# An antibody Fv against alkaline proteinase inhibitor

The antibody covers a stretch of β-strands on the alkaline proteinase inhibitor of Yersinia ruckeri, along with a helix end and neighboring loops. All structures and binding outcomes here are computational estimates, and none has been measured.

Target: SSLVLPKVGDLSGQWQLQLNVSGAKICDIELKNTPITPDLIWHASGDTDCLSQLLGSAPQGWRPTPDGIMLTDETGSAVAFFERAQNGYENTLPDDAGVIVLRRVQE

Starting Fv: VH: QVQLVQSGAEVKKPGASVKVSCKAFGYTDTFVFIHWVRQAPGQGLEWVGWIFILNGNTNYAQKFQGRVTMTRDTSISTAYMELSRLRSDDTAVYYCARTLPLSRVPQIWGQGTMVTVSS VL: DIQMTQSPSSVSASVGDRVTIACRASESVRSYLNWYQQRPGKAPQLLIYAASAPQSGVPSRFSGSGSGTDFTLTINSLQPEDFATYYCQQSYSSSYTFGGGTKLEIK

Folding the sequences together gives this model.
Amino acid sequence: SSLVLPKVGDLSGQWQLQLNVSGAKICDIELKNTPITPDLIWHASGDTDCLSQLLGSAPQGWRPTPDGIMLTDETGSAVAFFERAQNGYENTLPDDAGVIVLRRVQE
Amino acid sequence: QVQLVQSGAEVKKPGASVKVSCKAFGYTDTFVFIHWVRQAPGQGLEWVGWIFILNGNTNYAQKFQGRVTMTRDTSISTAYMELSRLRSDDTAVYYCARTLPLSRVPQIWGQGTMVTVSS
Amino acid sequence: DIQMTQSPSSVSASVGDRVTIACRASESVRSYLNWYQQRPGKAPQLLIYAASAPQSGVPSRFSGSGSGTDFTLTINSLQPEDFATYYCQQSYSSSYTFGGGTKLEIK
């Protein structure tokens, strides 16, 4: 079956990234509804040091994909892909090194 | 900006080894994979393997197990691929490509290194 | 290894045509599917990542779709510079594999 691309407005907002183990540091990130490149890339911002440590590079942008959320640099080049999962979005690390979870901040 | 510059063309005889280098410019981050991909004349792209620059871990395509060795020297931002016991069907252009680990996308490619194996 | 089968192996088309190239994986690769364009004598260039996301600078006439095992690259309104060979490539497994390529020839 074909996948429908999620709308930017449905995904924008405050999110957190964390390695899915008890006590792991939580990195705050905002997925903004403000475009860097119209209809392609939107601004992302957050705790640059935390994000760099967790992801290897601090993303400056993001975009929806049919299966998930791609965090990007300012040109739209991929930094980290988080595929849709039952309780948010996930990146499964190689060699059973764990899962990084991207989930909405609950109020 | 990140750029990958590869060593020059090589001509080798069957049975010899070749070592191709891939030097990174514009960024020295070690949290990256360097992939090697080859293409014989008139043929498609064939994945050879990757090396994780941070720790030196490698993964090779089954076809190349036992003949390929990938290494890196982080002090000069350079990855290497060595292919031994060369035969004529190893004649190909060998490309390196950089992937950020969580993206799984080879985005930055070197210019290619032609390796010719002839008697 | 996950086998990637492209079809057709070659296609002849005219400027302005719509061309569709298929890629089938031997097992699910989810959305970890990339498309490359390679012009003669040049390194491959990334066109589409994560099945459907265009790389920076890629003309809008290129689009990707699919998930799981069946993927499609579509070129709308074919241009003379689109004469090239196209490859799909899965990055789901730790051992990447490429499709056999599709050579696009201009009539």

Numbering runs sequentially along each chain. Antibody residues are marked heavy or light, and all others belong to the target.

## The helix end and central strands

Heavy F31R/Q107E leaves predicted affinity about the same. Heavy F31, in CDR-H1, rests against L55 and G56, whereas arginine hydrogen-bonds to the backbone of target Q53 and L54. In CDR-H3, glutamate gives up glutamine's bond to the A78 backbone. The starting design stays.

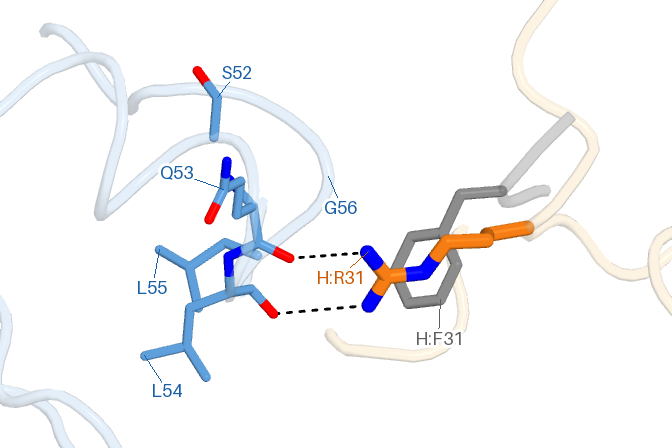
Heavy F31R beside target Q53 to G56, with the old side chain gray, the new one orange and the target blue. The close-ups each come from a single predicted structure, whose polar contacts are dashed; the discussion ignores those that don't recur across predictions.

Heavy L102V with light Y32K/S52G probably lowers predicted affinity and is set aside. Heavy L102 sits among L55, A80, N91, L93 and I100, with its backbone bonded to F81 and N91. Valine keeps only L55 and L93, and light K32 loses tyrosine's hold on F81 and E83. The antibody also docks differently, so blame is hard to assign.

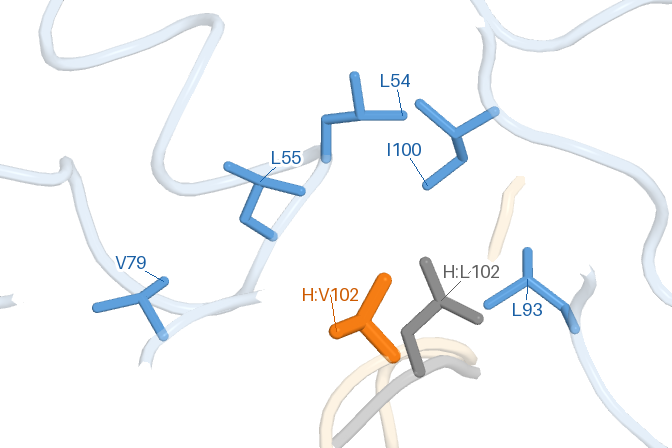
Heavy L102V near target L55, L93 and I100, with the old binder laid onto the new pose.

With heavy F31K/F33L/P101A, predicted affinity rises sharply, making this the best design so far. Lysine bonds to the backbone of target Q53 and L54, plausibly suiting the exposed carbonyls of a helix end. Heavy A101 gains contact with P94, which heavy L33 just grazes. Smaller side chains may let that loop settle closer, but no substitution is tested alone.

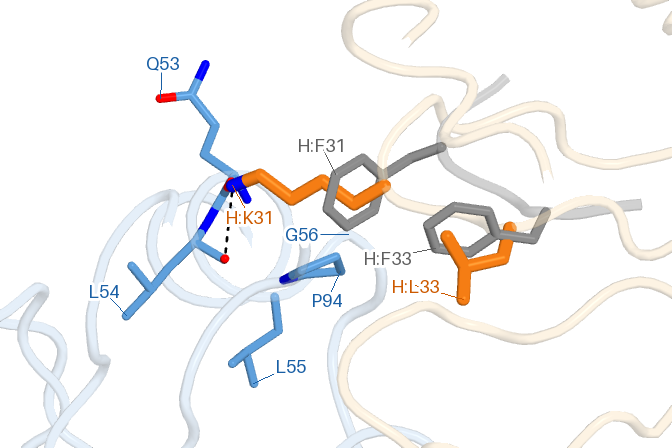
Heavy F31K and F33L with target Q53, L54 and P94.

## Along CDR-H3

Heavy D29T/L100H/Q107E is predicted to destabilize the complex and is dropped. Threonine still meets G56 and histidine still meets V79, but glutamate loses the bond to A78. The backbone pairing of heavy S103 with V79 also disappears.

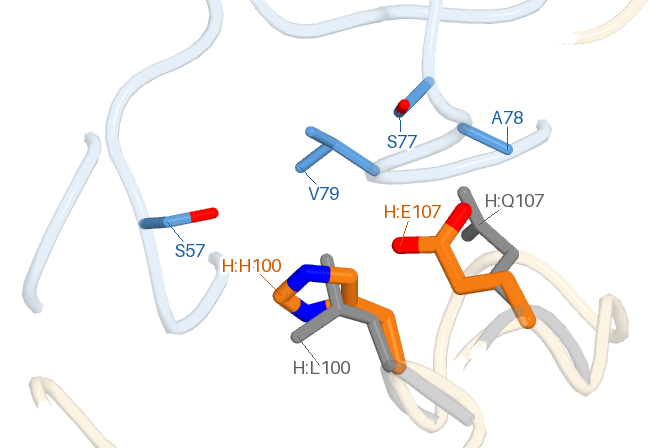
Heavy L100H and Q107E near target S57 and S77 to V79.

Heavy D29T/Q107E raises predicted affinity slightly and is carried forward. The A78 bond is lost again, while heavy Y27 gains one to S52. This mutant differs from the previous one only at heavy 100, which pins that setback on histidine. Its polar ring may fit beside V79 less well than leucine does.

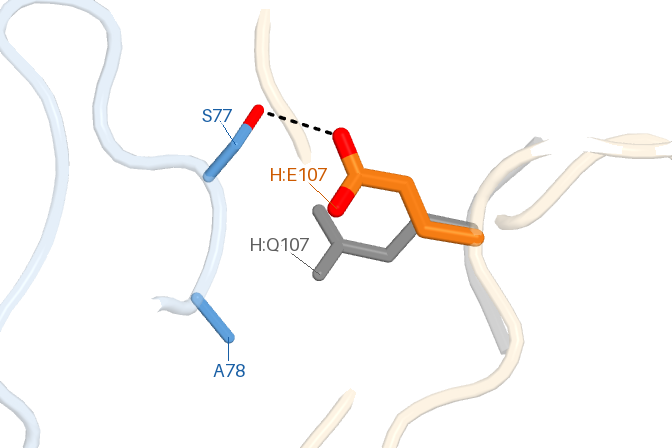
Heavy Q107E beside target S77 and A78.

Heavy T29D/A101L/E107Q is less likely to bind, by the model, and is not kept. Leucine reaches L93 as well as P94, and glutamine recovers the A78 bond, but heavy L33 and F52 both lose P94. Since the reversions undo only a slight gain, crowding by the leucine may explain the rest.

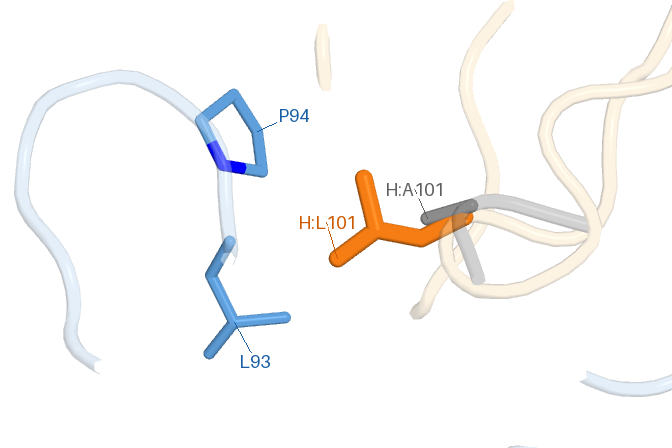
Heavy A101L with target L93 and P94.

For heavy F52L/L100I with light Q55H, predicted affinity falls, so the best design so far stands. Heavy positions 52, 33 and 101 all lose contact with P94. Isoleucine only brushes S57, where leucine rested, and light H55 touches S77 without glutamine's hydrogen bond. Any of these losses could contribute.

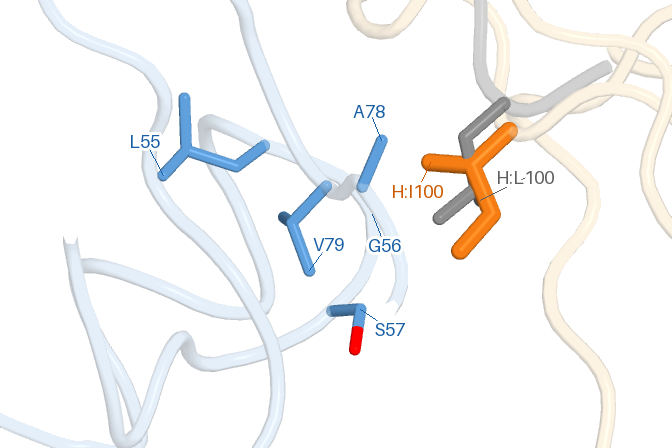
Heavy L100I among target L55, S57, A78 and V79.

Heavy N57K/L100N is also predicted to destabilize the complex and is discarded. In CDR-H2, lysine loses asparagine's bond to D95. Heavy N100 exchanges packing against S57 for a bond to the A78 backbone, which may not repay the cost of taking a polar group out of water.

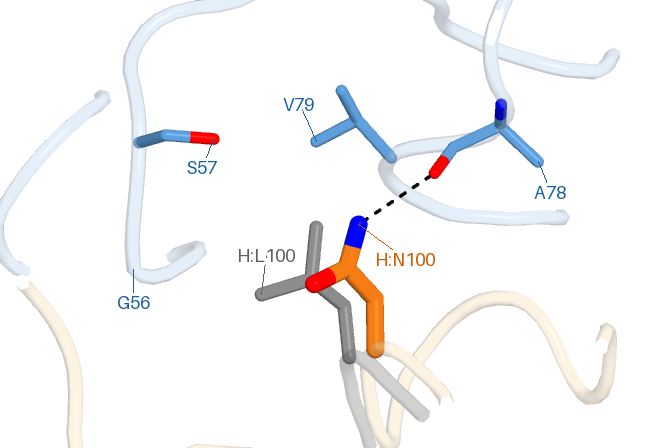
Heavy L100N near target S57 and A78.

## CDR-H1 and the light chain's strand contacts

Heavy T29S/K31R makes no appreciable difference to predicted affinity and is not adopted. Serine keeps the G56 contact, and arginine reproduces lysine's bonds to the backbone of target Q53 and L54. Either long, positive side chain seems to serve.

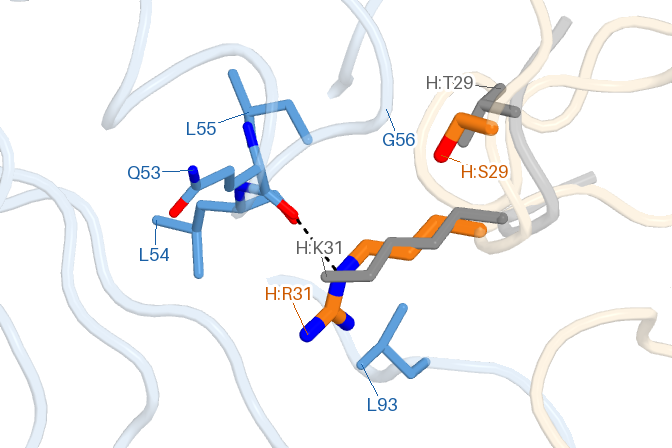
Heavy K31R and T29S beside target Q53 to G56.

Heavy K31L with light Y49Q/A50V is about as likely to bind, by the model, so nothing carries forward. Leucine trades the helix-end bonds for packing against L55 and G56. Light Q49, a framework residue, loses tyrosine's bond to R63 but gains one to the A78 backbone, while light V50 adds nonpolar contact with M70 and F81. Gains and losses may cancel.

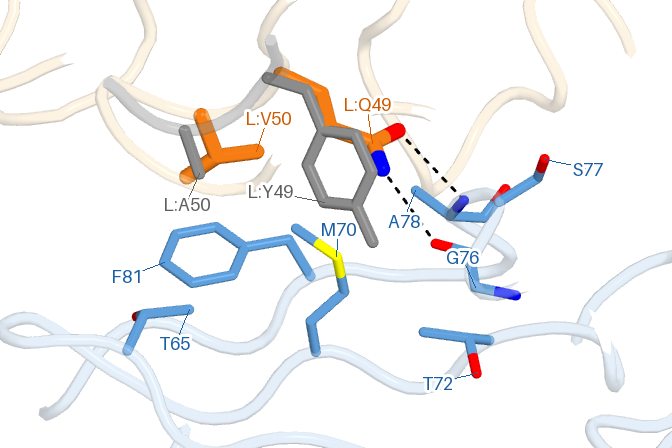
Light Y49Q and A50V with target M70, G76, A78 and F81.

## CDR-H2 and the P94 loop

Predicted affinity falls with heavy T29S/N57V/A101P, which is set aside. Valine touches D95 but cannot hydrogen-bond to it as asparagine does. Serine and proline keep G56 and P94 respectively, though heavy L102 loses L55. The missing polar bond or a stiffer CDR-H3 could be responsible.

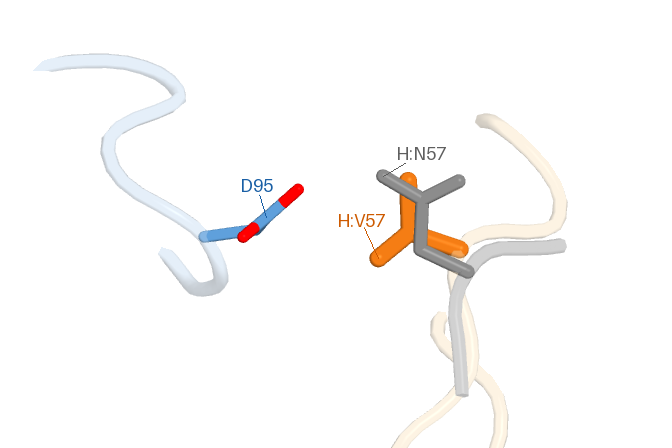
Heavy N57V beside target D95.

Heavy N55S/N57K with light P54L is predicted to stabilize the complex slightly and becomes the best design so far. Serine settles against D95, while lysine exchanges the D95 bond for one to the P94 backbone and a salt bridge with D96. Light 54 stays at the fringe of R63. A positive charge suits this acidic loop, but the same lysine makes no such bridge alongside heavy L100N, so its value seems to depend on context.

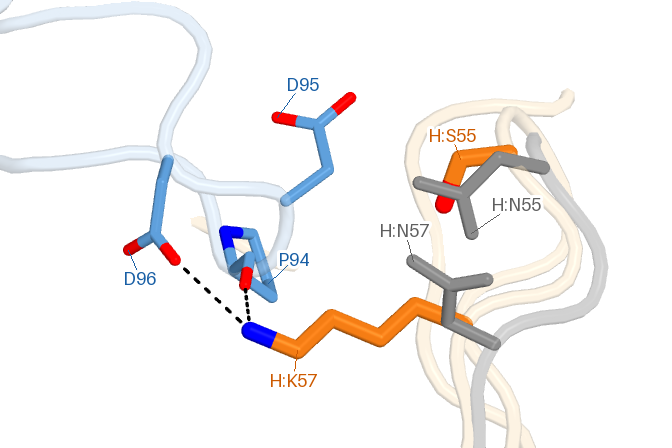
Heavy N57K and N55S with target P94, D95 and D96.

With heavy T29S/F52Y/E107Q, predicted affinity holds level, and the mutant is not kept. Tyrosine retains P94 and D95 but loses L93. Serine adds a bond to the G56 backbone, and glutamine bonds to the A78 backbone in place of the bond that glutamate now makes to S77. These look like even trades.

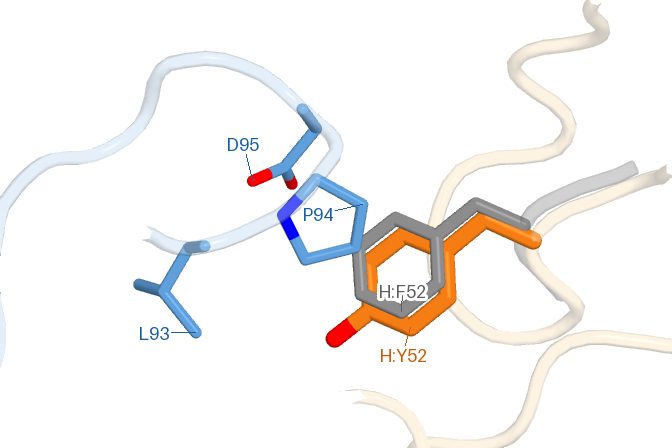
Heavy F52Y near target L93, P94 and D95.

## CDR-L2 and the rim of the site

Heavy L54N with light Q55Y is less likely to bind, by the model, and is dropped. Tyrosine lies against S77 without glutamine's hydrogen bond, and heavy 54 loses its marginal contact with D95. Heavy K31 also lets go of the helix backbone, a change the local contacts do not explain.

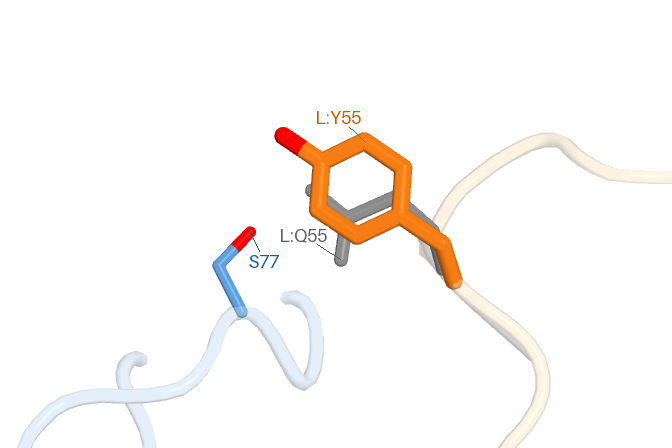
Light Q55Y beside target S77.

Heavy L100F with light Y49L/L54W lowers predicted affinity slightly and is not adopted. Phenylalanine adds G56 to the S57 and V79 contacts, but heavy L102 loses L55 and I100. Light L49 gives up tyrosine's bonds to R63 and G76 and most of its packing, while light W54 hardly reaches the target.

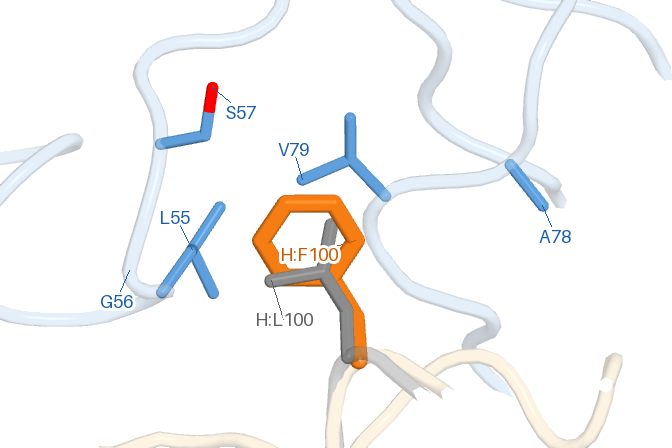
Heavy L100F among target G56, S57 and V79.

For heavy T29H/K57Y with light A50S, predicted affinity probably falls, and the best design so far stands. Histidine adds a bond to the G56 backbone, and light 50 remains peripheral. Tyrosine lies against P94 and D95 but forfeits lysine's backbone bond and D96 salt bridge, a plausible cost.

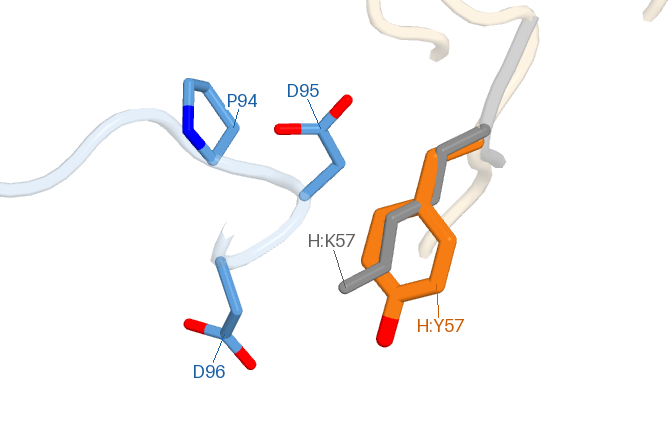
Heavy K57Y with target P94, D95 and D96.

## The whole interface

The best design overall carries heavy D29T/F31K/F33L/N55S/N57K/P101A/Q107E and light P54L, and its predicted affinity is far above that of the start.

Final Fv: VH: QVQLVQSGAEVKKPGASVKVSCKAFGYTTTKVLIHWVRQAPGQGLEWVGWIFILSGKTNYAQKFQGRVTMTRDTSISTAYMELSRLRSDDTAVYYCARTLALSRVPEIWGQGTMVTVSS VL: DIQMTQSPSSVSASVGDRVTIACRASESVRSYLNWYQQRPGKAPQLLIYAASALQSGVPSRFSGSGSGTDFTLTINSLQPEDFATYYCQQSYSSSYTFGGGTKLEIK

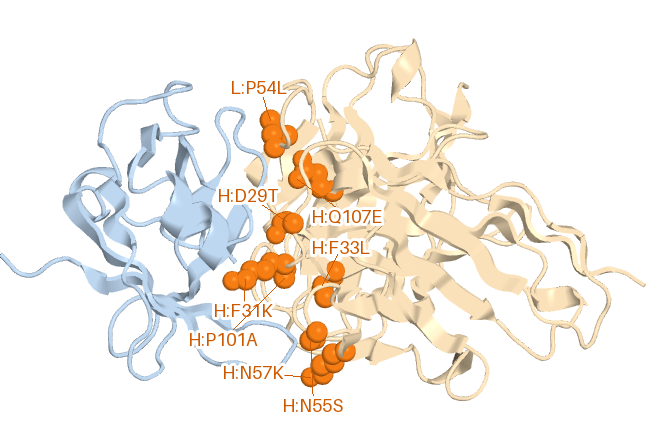
The final complex, with the target pale blue, the binder pale orange and side chains that differ from the start as orange spheres.

At the center, the predictions favor leucine at heavy 102, nestled among L55, L93 and I100, and leucine at heavy 100. Around P94, they favor a small residue at heavy 101, together with leucine at heavy 33 and an aromatic ring at heavy 52. Light Y32 and Y49 cover the strands with both packing and hydrogen bonds, although light Q49 is tolerated in a mutant that also has light V50.

At the rim, they favor lysine or arginine at heavy 31 for the helix end, with leucine tolerated in that same mutant. They also favor lysine or asparagine at heavy 57 for the acidic loop, and glutamine at light 55 for S77.

The clearest thing to avoid is histidine at heavy 100. Combined substitutions also caution against other replacements there, a shorter side chain at heavy 102, bulk at heavy 101 and rings at light 55.